The target was an MPN domain-containing protein from Archaea, and the sequence used may cover just one of its domains. The binding site combined a cluster of glutamates, a tryptophan near the N-terminus and the strand that ends the chain.

Target sequence: MSRRKVWGIEREVLEMINQASRRTHPLEFVAAMRAEEGVIYELVLLPGSISSEGSATFPSFNLPIDLSIVGSVHSHPGPSNEPSEADLHLFSSYGSTHIITCVPYDMSSWRCYDRQGRPVELQVV

The binder was a 115-residue nanobody, starting from this sequence: QLQLVESGGGLVQAGGSMRLSCAASRNIPVNIMGWHRQAPGKQRELVAKIFGRRTKYADSVKGRFTISRDNTKNTVYLQMNSLKVEDTAVYYCAAVSGRTRERYWGQGTQVTVSS

A model of the two together, with the target as the first chain:
Amino acid sequence: MSRRKVWGIEREVLEMINQASRRTHPLEFVAAMRAEEGVIYELVLLPGSISSEGSATFPSFNLPIDLSIVGSVHSHPGPSNEPSEADLHLFSSYGSTHIITCVPYDMSSWRCYDRQGRPVELQVV
Amino acid sequence: QLQLVESGGGLVQAGGSMRLSCAASRNIPVNIMGWHRQAPGKQRELVAKIFGRRTKYADSVKGRFTISRDNTKNTVYLQMNSLKVEDTAVYYCAAVSGRTRERYWGQGTQVTVSS
């Protein structure tokens, strides 16, 4: 329902992303993100997202129909948060807002991207 | 441009209650309102915030403090019960607007809890 552009992310969500990514390393952590009024406030863990393949595969078929889900987040096991070609395909196909974090999984390790894979700034709130 | 007016601080005995209020000027819409506090020699920390119907609290105040908001007045309240000496701090109202993408602070109000 909300057409409001994502402009912010709660600090607690970023902390959770990085903690989960550290615990999953060297496998990729993957989740969906829920927002309200343009602020990402929750991760939605996906049952089919067990990182057995370690790829950017996003099991969108397991998502409930939920208009508050705005996009995806995943981790890279290396030091780069730049999207791969597979990531760009995911971004173009699902959601408006996407986050990649990378080693060392801290508050300077993440980057947000739009549907076209262009970097976007989010305010941490 | 956004002004936050805090009220309600003061001196209270341990175990007591106190209510803080903060009104935001209505010239800029605000999405998130909340309270932070800073005790002497410590960094400012989040106490509670409210966004829509969602609330979040610091672990140290859960069950004792309640944040609420009157959307018609752009006013946020902090009900503080079962106060402890360690709750002594300057309490700052905070607001965030998605329109300006700015965080705004009040001037702070002192809360002192005596034993």

All structures and outcomes here were computed, not measured. Residues are numbered sequentially along each chain, not by an antibody scheme.

Initially, the binder's CDR2 faced the glutamates: Lys49, Arg54 and Lys56 formed salt bridges with target Glu12, Glu36 and Glu10, respectively. Binder Asn31 in CDR1, along with Val96 and Arg101 in CDR3, rested against target Trp7. Each mutant was made from the best design so far, called the parent, and compared with it.

## Mutant 1: F51N, R54M, S97K

This trio was predicted to be a large regression from the parent. Binder Phe51 had lain against target Glu36, Glu37 and Val39, while binder Arg54 paired with Glu36 and leaned on target Tyr41. The mutant could not be placed reliably, perhaps because it gave up both a ring and a salt bridge.

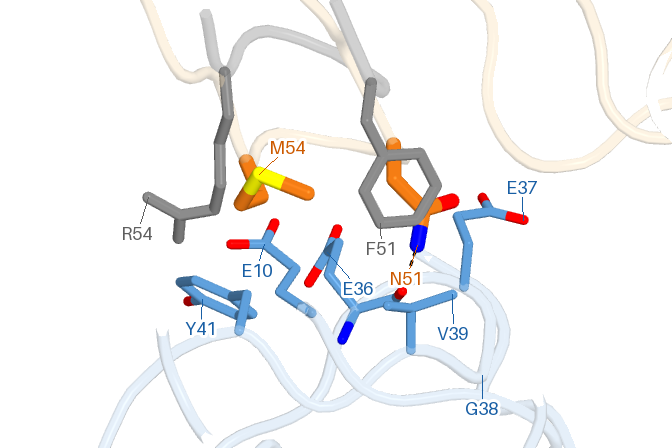
F51N and R54M near target Glu36, Glu37, Val39 and Tyr41, with old side chains in gray, new ones in orange and target residues in blue. Dashes in these pictures mark polar contacts in a single prediction; the description keeps to bonds found in a majority of the models.

## Mutant 2: I32R, G98L, R103Y

Against the parent, this combination was modelled as far worse, with no dependable binding arrangement. Binder Ile32 had made a nonpolar contact with target Val125, while the other two positions only grazed the target. A charge at 32 was a plausible culprit, though it was not tested alone.

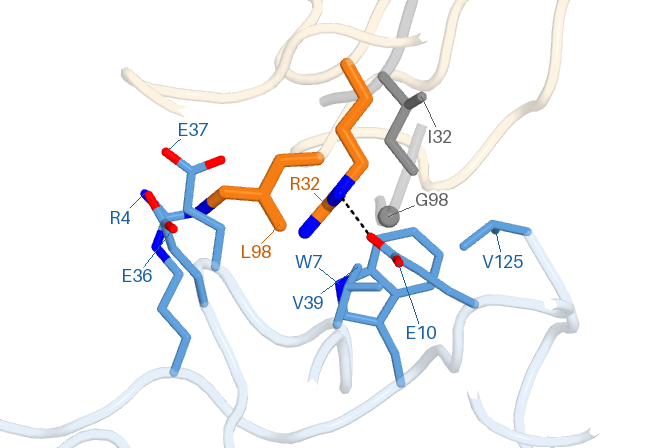
I32R and G98L, with target Arg4, Trp7 and Val125.

## Mutant 3: K49E, R54F

The predicted effect on binding was strongly unfavorable. Binder Lys49 had paired with target Glu12 and hydrogen-bonded to the backbone of target Val125. No convincing complex emerged, probably because two positive charges were removed and a negative one was added opposite an acidic surface.

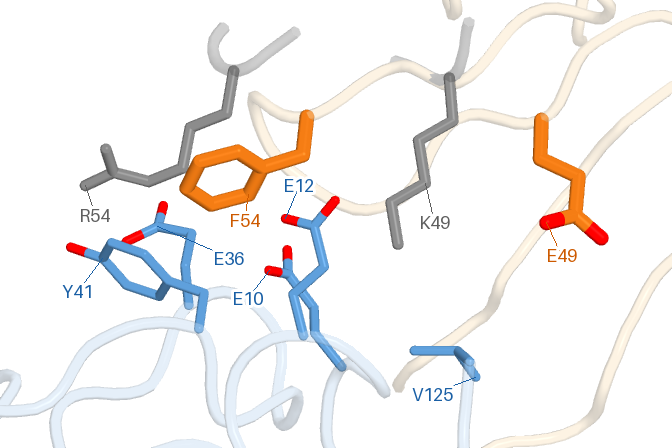
K49E and R54F, with target Glu12, Glu36, Tyr41 and Val125.

## Mutant 4: I32E, V96T

This pair was a large predicted step back, and its position on the target was uncertain. Binder Ile32 and Val96 had touched target Val125 and Trp7, respectively. Both replacements were more polar, and glutamate in particular may have been a poor neighbor for valine.

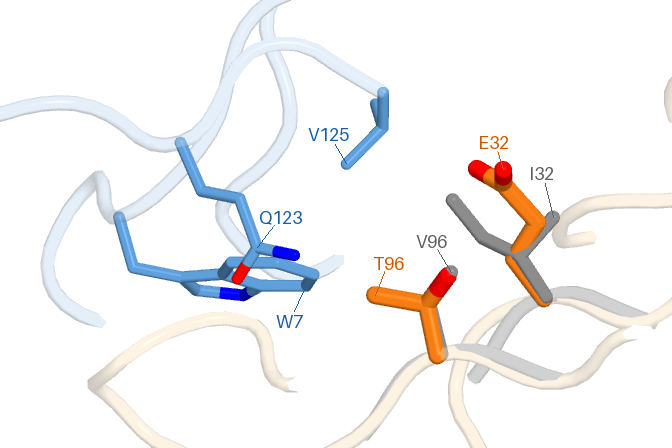
I32E and V96T laid onto the parent's pose, with target Trp7, Gln123 and Val125.

## Mutant 5: E102N

Compared with the parent, E102N was computed to be about equivalent and was not kept. Both glutamate and asparagine only brushed target Gln123, so there seemed to be little to gain or lose.

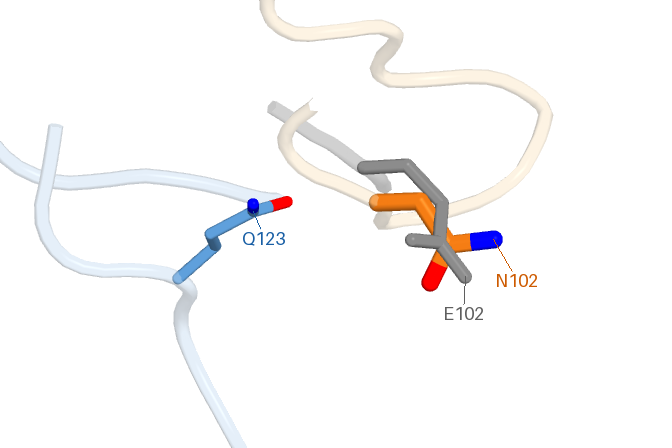
E102N beside target Gln123.

## Mutant 6: R54S, G98S

The expected effect of these serines on binding was unfavorable. Binder Gly98 had merely skimmed target Trp7, whereas binder Arg54 had supplied a salt bridge that serine cannot make. That loss may have mattered, but there was no trustworthy structure to check.

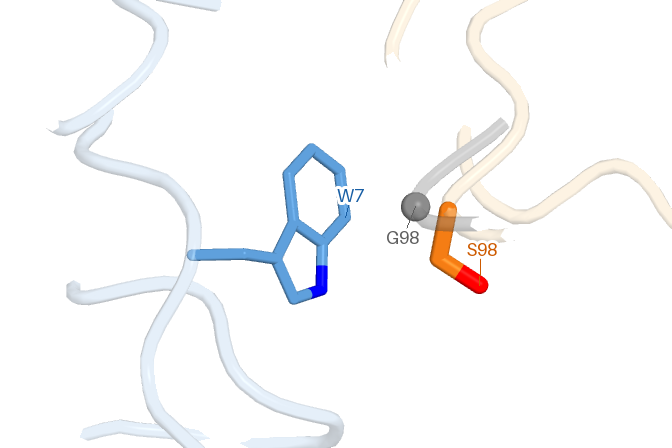
G98S laid onto the parent's pose, near target Trp7.

## Mutant 7: K56R

K56R was a predicted improvement and became the new parent. Lysine had touched target Glu12 but formed a salt bridge only with Glu10. Arginine bridged both and added a hydrogen bond to the backbone of target Tyr41. Its broad guanidinium group can serve several acceptors at once, which likely explained the gain.

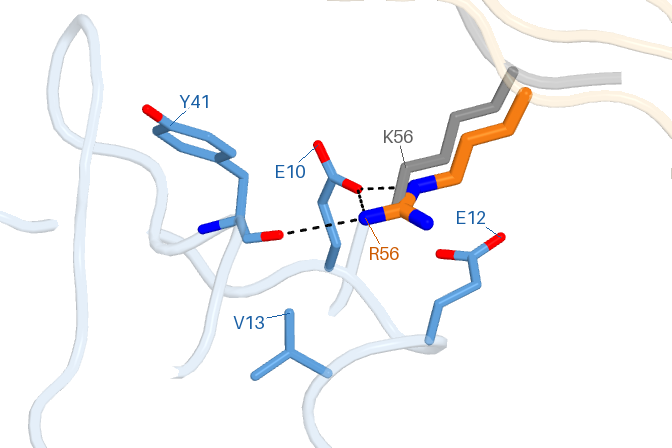
K56R among target Glu10, Glu12 and Tyr41.

## Mutant 8: K49L, F51R, R54H

Set against the new parent, this mutant was predicted to be far worse and had no reliable placement. It removed the side chains that paired binder position 49 with target Glu12, and position 54 with target Glu10 and Glu36. An arginine in place of the ring at 51 apparently could not compensate.

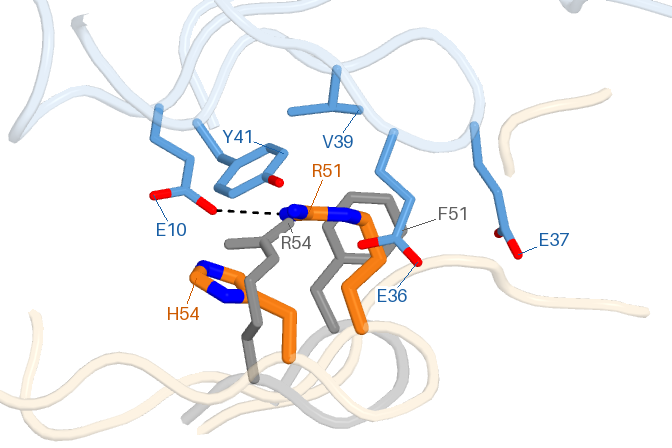
F51R and R54H, with target Glu10, Glu36, Val39 and Tyr41.

## Mutant 9: N31S, R103W

The modelled effect on binding was favorable, and both mutations were carried forward. Binder Arg103 had hardly reached the target's last strand, but tryptophan lay against Val125 there and hydrogen-bonded to the Val124 backbone. Binder Ser31 touched target Trp7 less than asparagine had. The contacts pointed toward position 103, although neither mutation was tested separately.

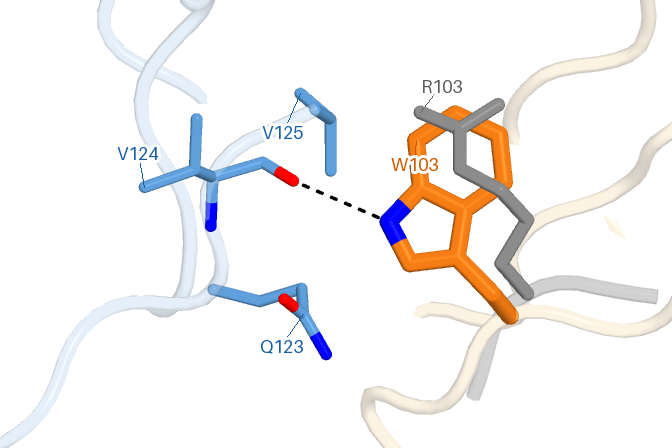
R103W beside target Gln123, Val124 and Val125.

## Mutant 10: F51L

F51L brought essentially no predicted change, and the parent stayed. Leucine kept contact with target Glu37 and Val39 but lost Glu36. Nearby, binder Ile32 gained contact with target Val39, and binder Lys49 with target Glu10. A sizeable aliphatic side chain seemed able to stand in for the ring.

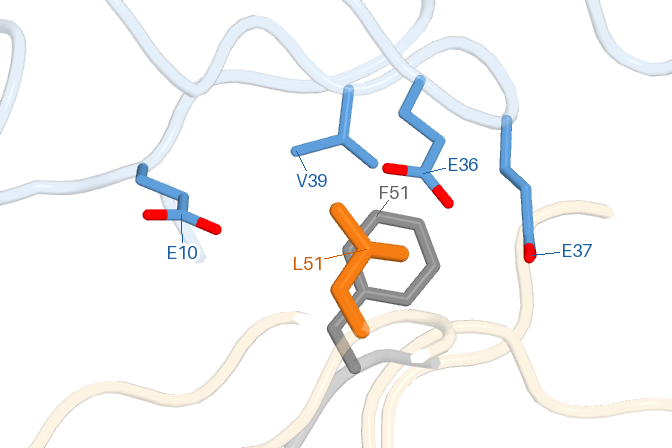
F51L, with target Glu10, Glu36, Glu37 and Val39.

## Mutant 11: K49N, R54W, S97M

Relative to the parent, these mutations were computed to be far worse, leaving the binding geometry unresolved. Binder Lys49 and Arg54 had been paired with target Glu12 and Glu10. Neutral replacements could not keep those salt bridges, again suggesting that this surface needed positive partners.

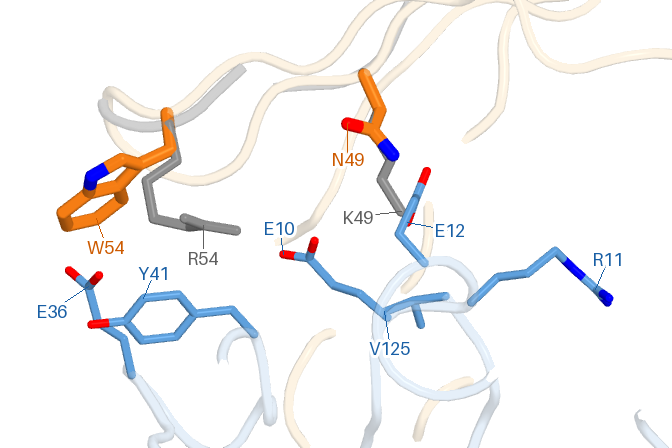
K49N and R54W laid onto the parent's pose, with target Glu10, Glu12, Tyr41 and Val125.

## Mutant 12: K49R, R56Q, G98Y

The predicted effect on binding was strongly unfavorable. Binder Arg49 and Gln56 only grazed the target and made none of their predecessors' salt bridges, even though position 49 kept its charge. Binder Trp103 also lost its hydrogen bond. Binder Tyr98 settled against target Arg4 and Trp7 and hydrogen-bonded to Arg4, but the new contacts apparently did not cover the losses.

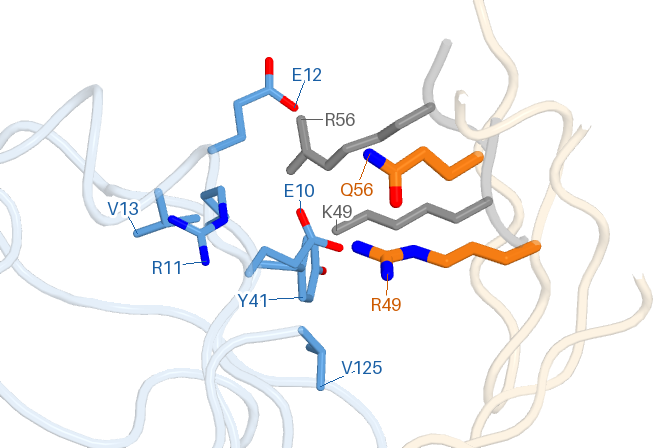
K49R and R56Q, with target Glu10, Glu12, Tyr41 and Val125.

## Mutant 13: S97R

S97R was modelled as a regression from the parent. Serine had lightly touched target Trp7, while arginine found no lasting partner. Elsewhere, binder Lys49 gained a salt bridge to target Glu10, and binder Phe51 lost contact with target Glu36. These mixed shifts did not clearly explain the result.

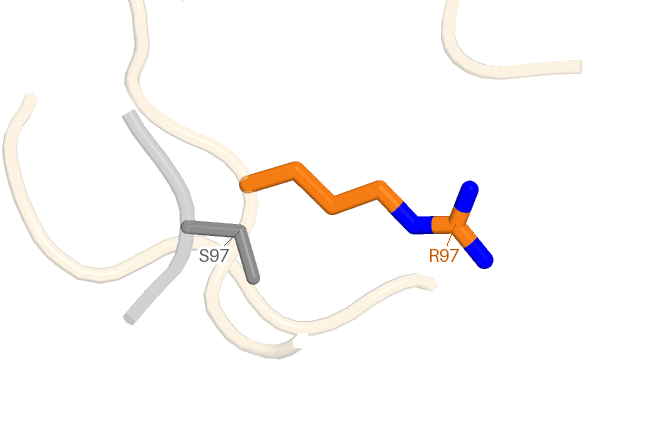
S97R, with no target residue near enough to draw.

## Mutant 14: S31D, F51Y, V96T

Against the parent, this trio was predicted to be better, and all three mutations were kept. Where serine had only skimmed target Trp7, binder Asp31 rested on it and formed a salt bridge with target Arg4. Binder Tyr51 held on to target Val39 and traded Glu36 and Glu37 for packing and a hydrogen bond with Glu10. Binder Thr96 exchanged contacts with target Trp7 and Val125 for a hydrogen bond to Gln123.

Meanwhile, binder Lys49 took over the salt bridge to target Glu10 from binder Arg54, and the binder's Arg101 and Trp103 each lost a hydrogen bond. Better-matched polar groups probably outweighed these losses, though no single mutation could be credited.

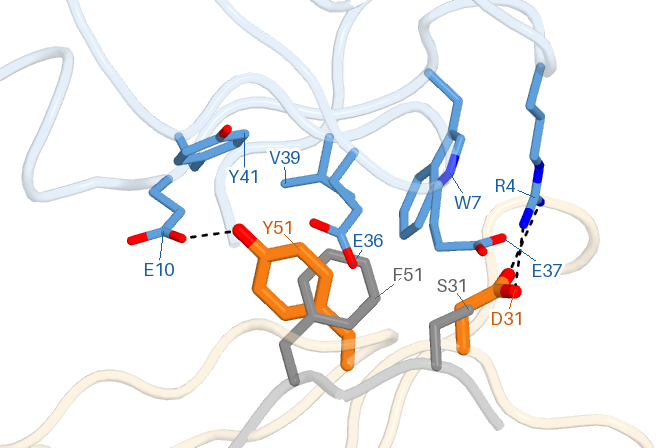
S31D and F51Y, with target Arg4, Trp7, Glu10 and Val39.

## Mutant 15: E102N

On this parent, E102N again made no appreciable predicted difference and was left out. A glancing contact with target Gln123 faded, consistent with a position that contributed little.

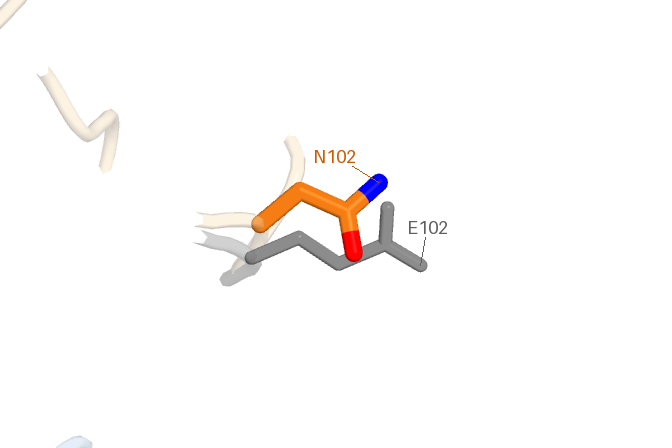
E102N, with no target residue near enough to draw.

## Mutant 16: D31E, Y51V

The computed effect on binding was strongly unfavorable. Binder Glu31 preserved the contacts with target Arg4 and Trp7, but binder Val51 scarcely reached target Glu10 and lost Val39. Binder Arg53 also let go of target Glu36, although binder Arg54 gained a salt bridge there, and binder Arg99 came close to the like-charged target Arg4. Shrinking position 51 looked the likelier cause, but the pair was not separated.

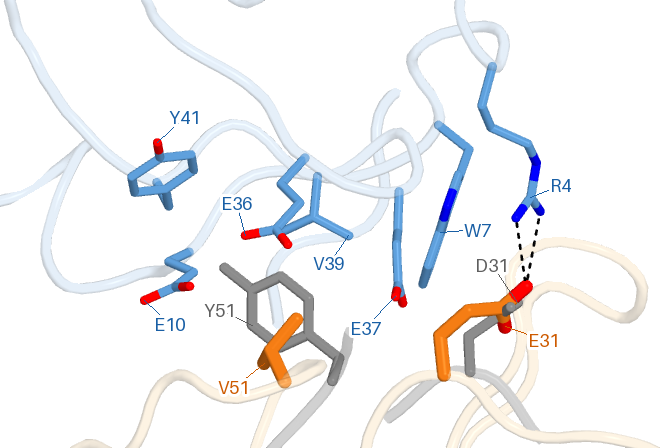
D31E and Y51V, with target Arg4, Trp7, Glu10, Glu36 and Val39.

## Mutant 17: I32Y

Compared with the parent, I32Y was predicted to be worse. Isoleucine had touched both target Trp7 and Val125, whereas tyrosine kept only Val125. Binder Thr96 picked up contact with Trp7, but binder Lys49 and Arg101 lost their packing against target Glu10 and Gln123. The larger ring may have fitted this spot less neatly.

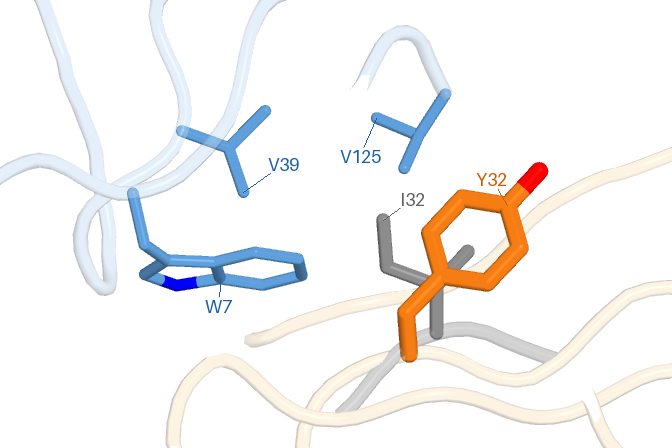
I32Y, with target Trp7, Val39 and Val125.

## The final design

The best design was mutant 14, which was predicted to be far better than the start. Relative to the starting sequence, it carried N31D, F51Y, K56R, V96T and R103W.

Final sequence: QLQLVESGGGLVQAGGSMRLSCAASRNIPVDIMGWHRQAPGKQRELVAKIYGRRTRYADSVKGRFTISRDNTKNTVYLQMNSLKVEDTAVYYCAATSGRTREWYWGQGTQVTVSS

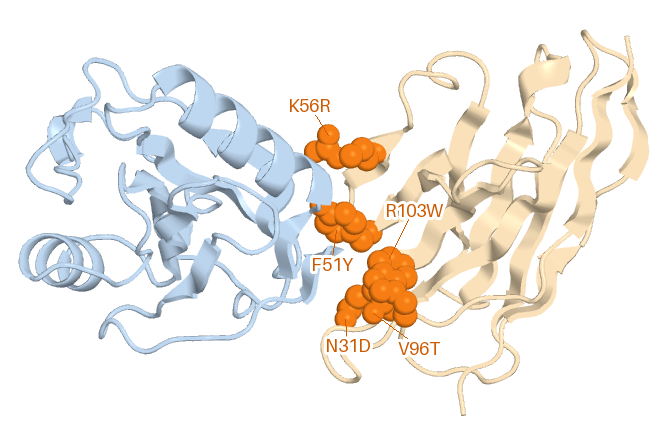
The whole final complex, with the target in pale blue, the binder in pale orange and side chains that differ from the start as orange spheres.

Above all, the predictions favored a positively charged CDR2 opposite the target's glutamates. Binder Lys49 and Arg56 each bridged target Glu10 and Glu12, while binder Arg53 and Arg54 engaged target Glu36. Arginine at 56 was the only gain shown by a single mutation. Binder position 51 suited a sizeable side chain: leucine matched phenylalanine, and the best design used tyrosine to add a hydrogen bond.

Around that core, they favored a binder with isoleucine at 32, touching target Trp7 and Val125. As parts of combined mutants, they also favored aspartate at 31 for target Arg4, threonine at 96 for target Gln123 and tryptophan at 103 for target Val125. Binder position 102 accepted glutamate or asparagine.

The predictions argued directly against tyrosine at binder position 32 and arginine at 97. They also disfavored every mutant that replaced binder Lys49 or Arg54, put a charge at 32, or placed valine, asparagine or arginine at 51, although those changes always came with others.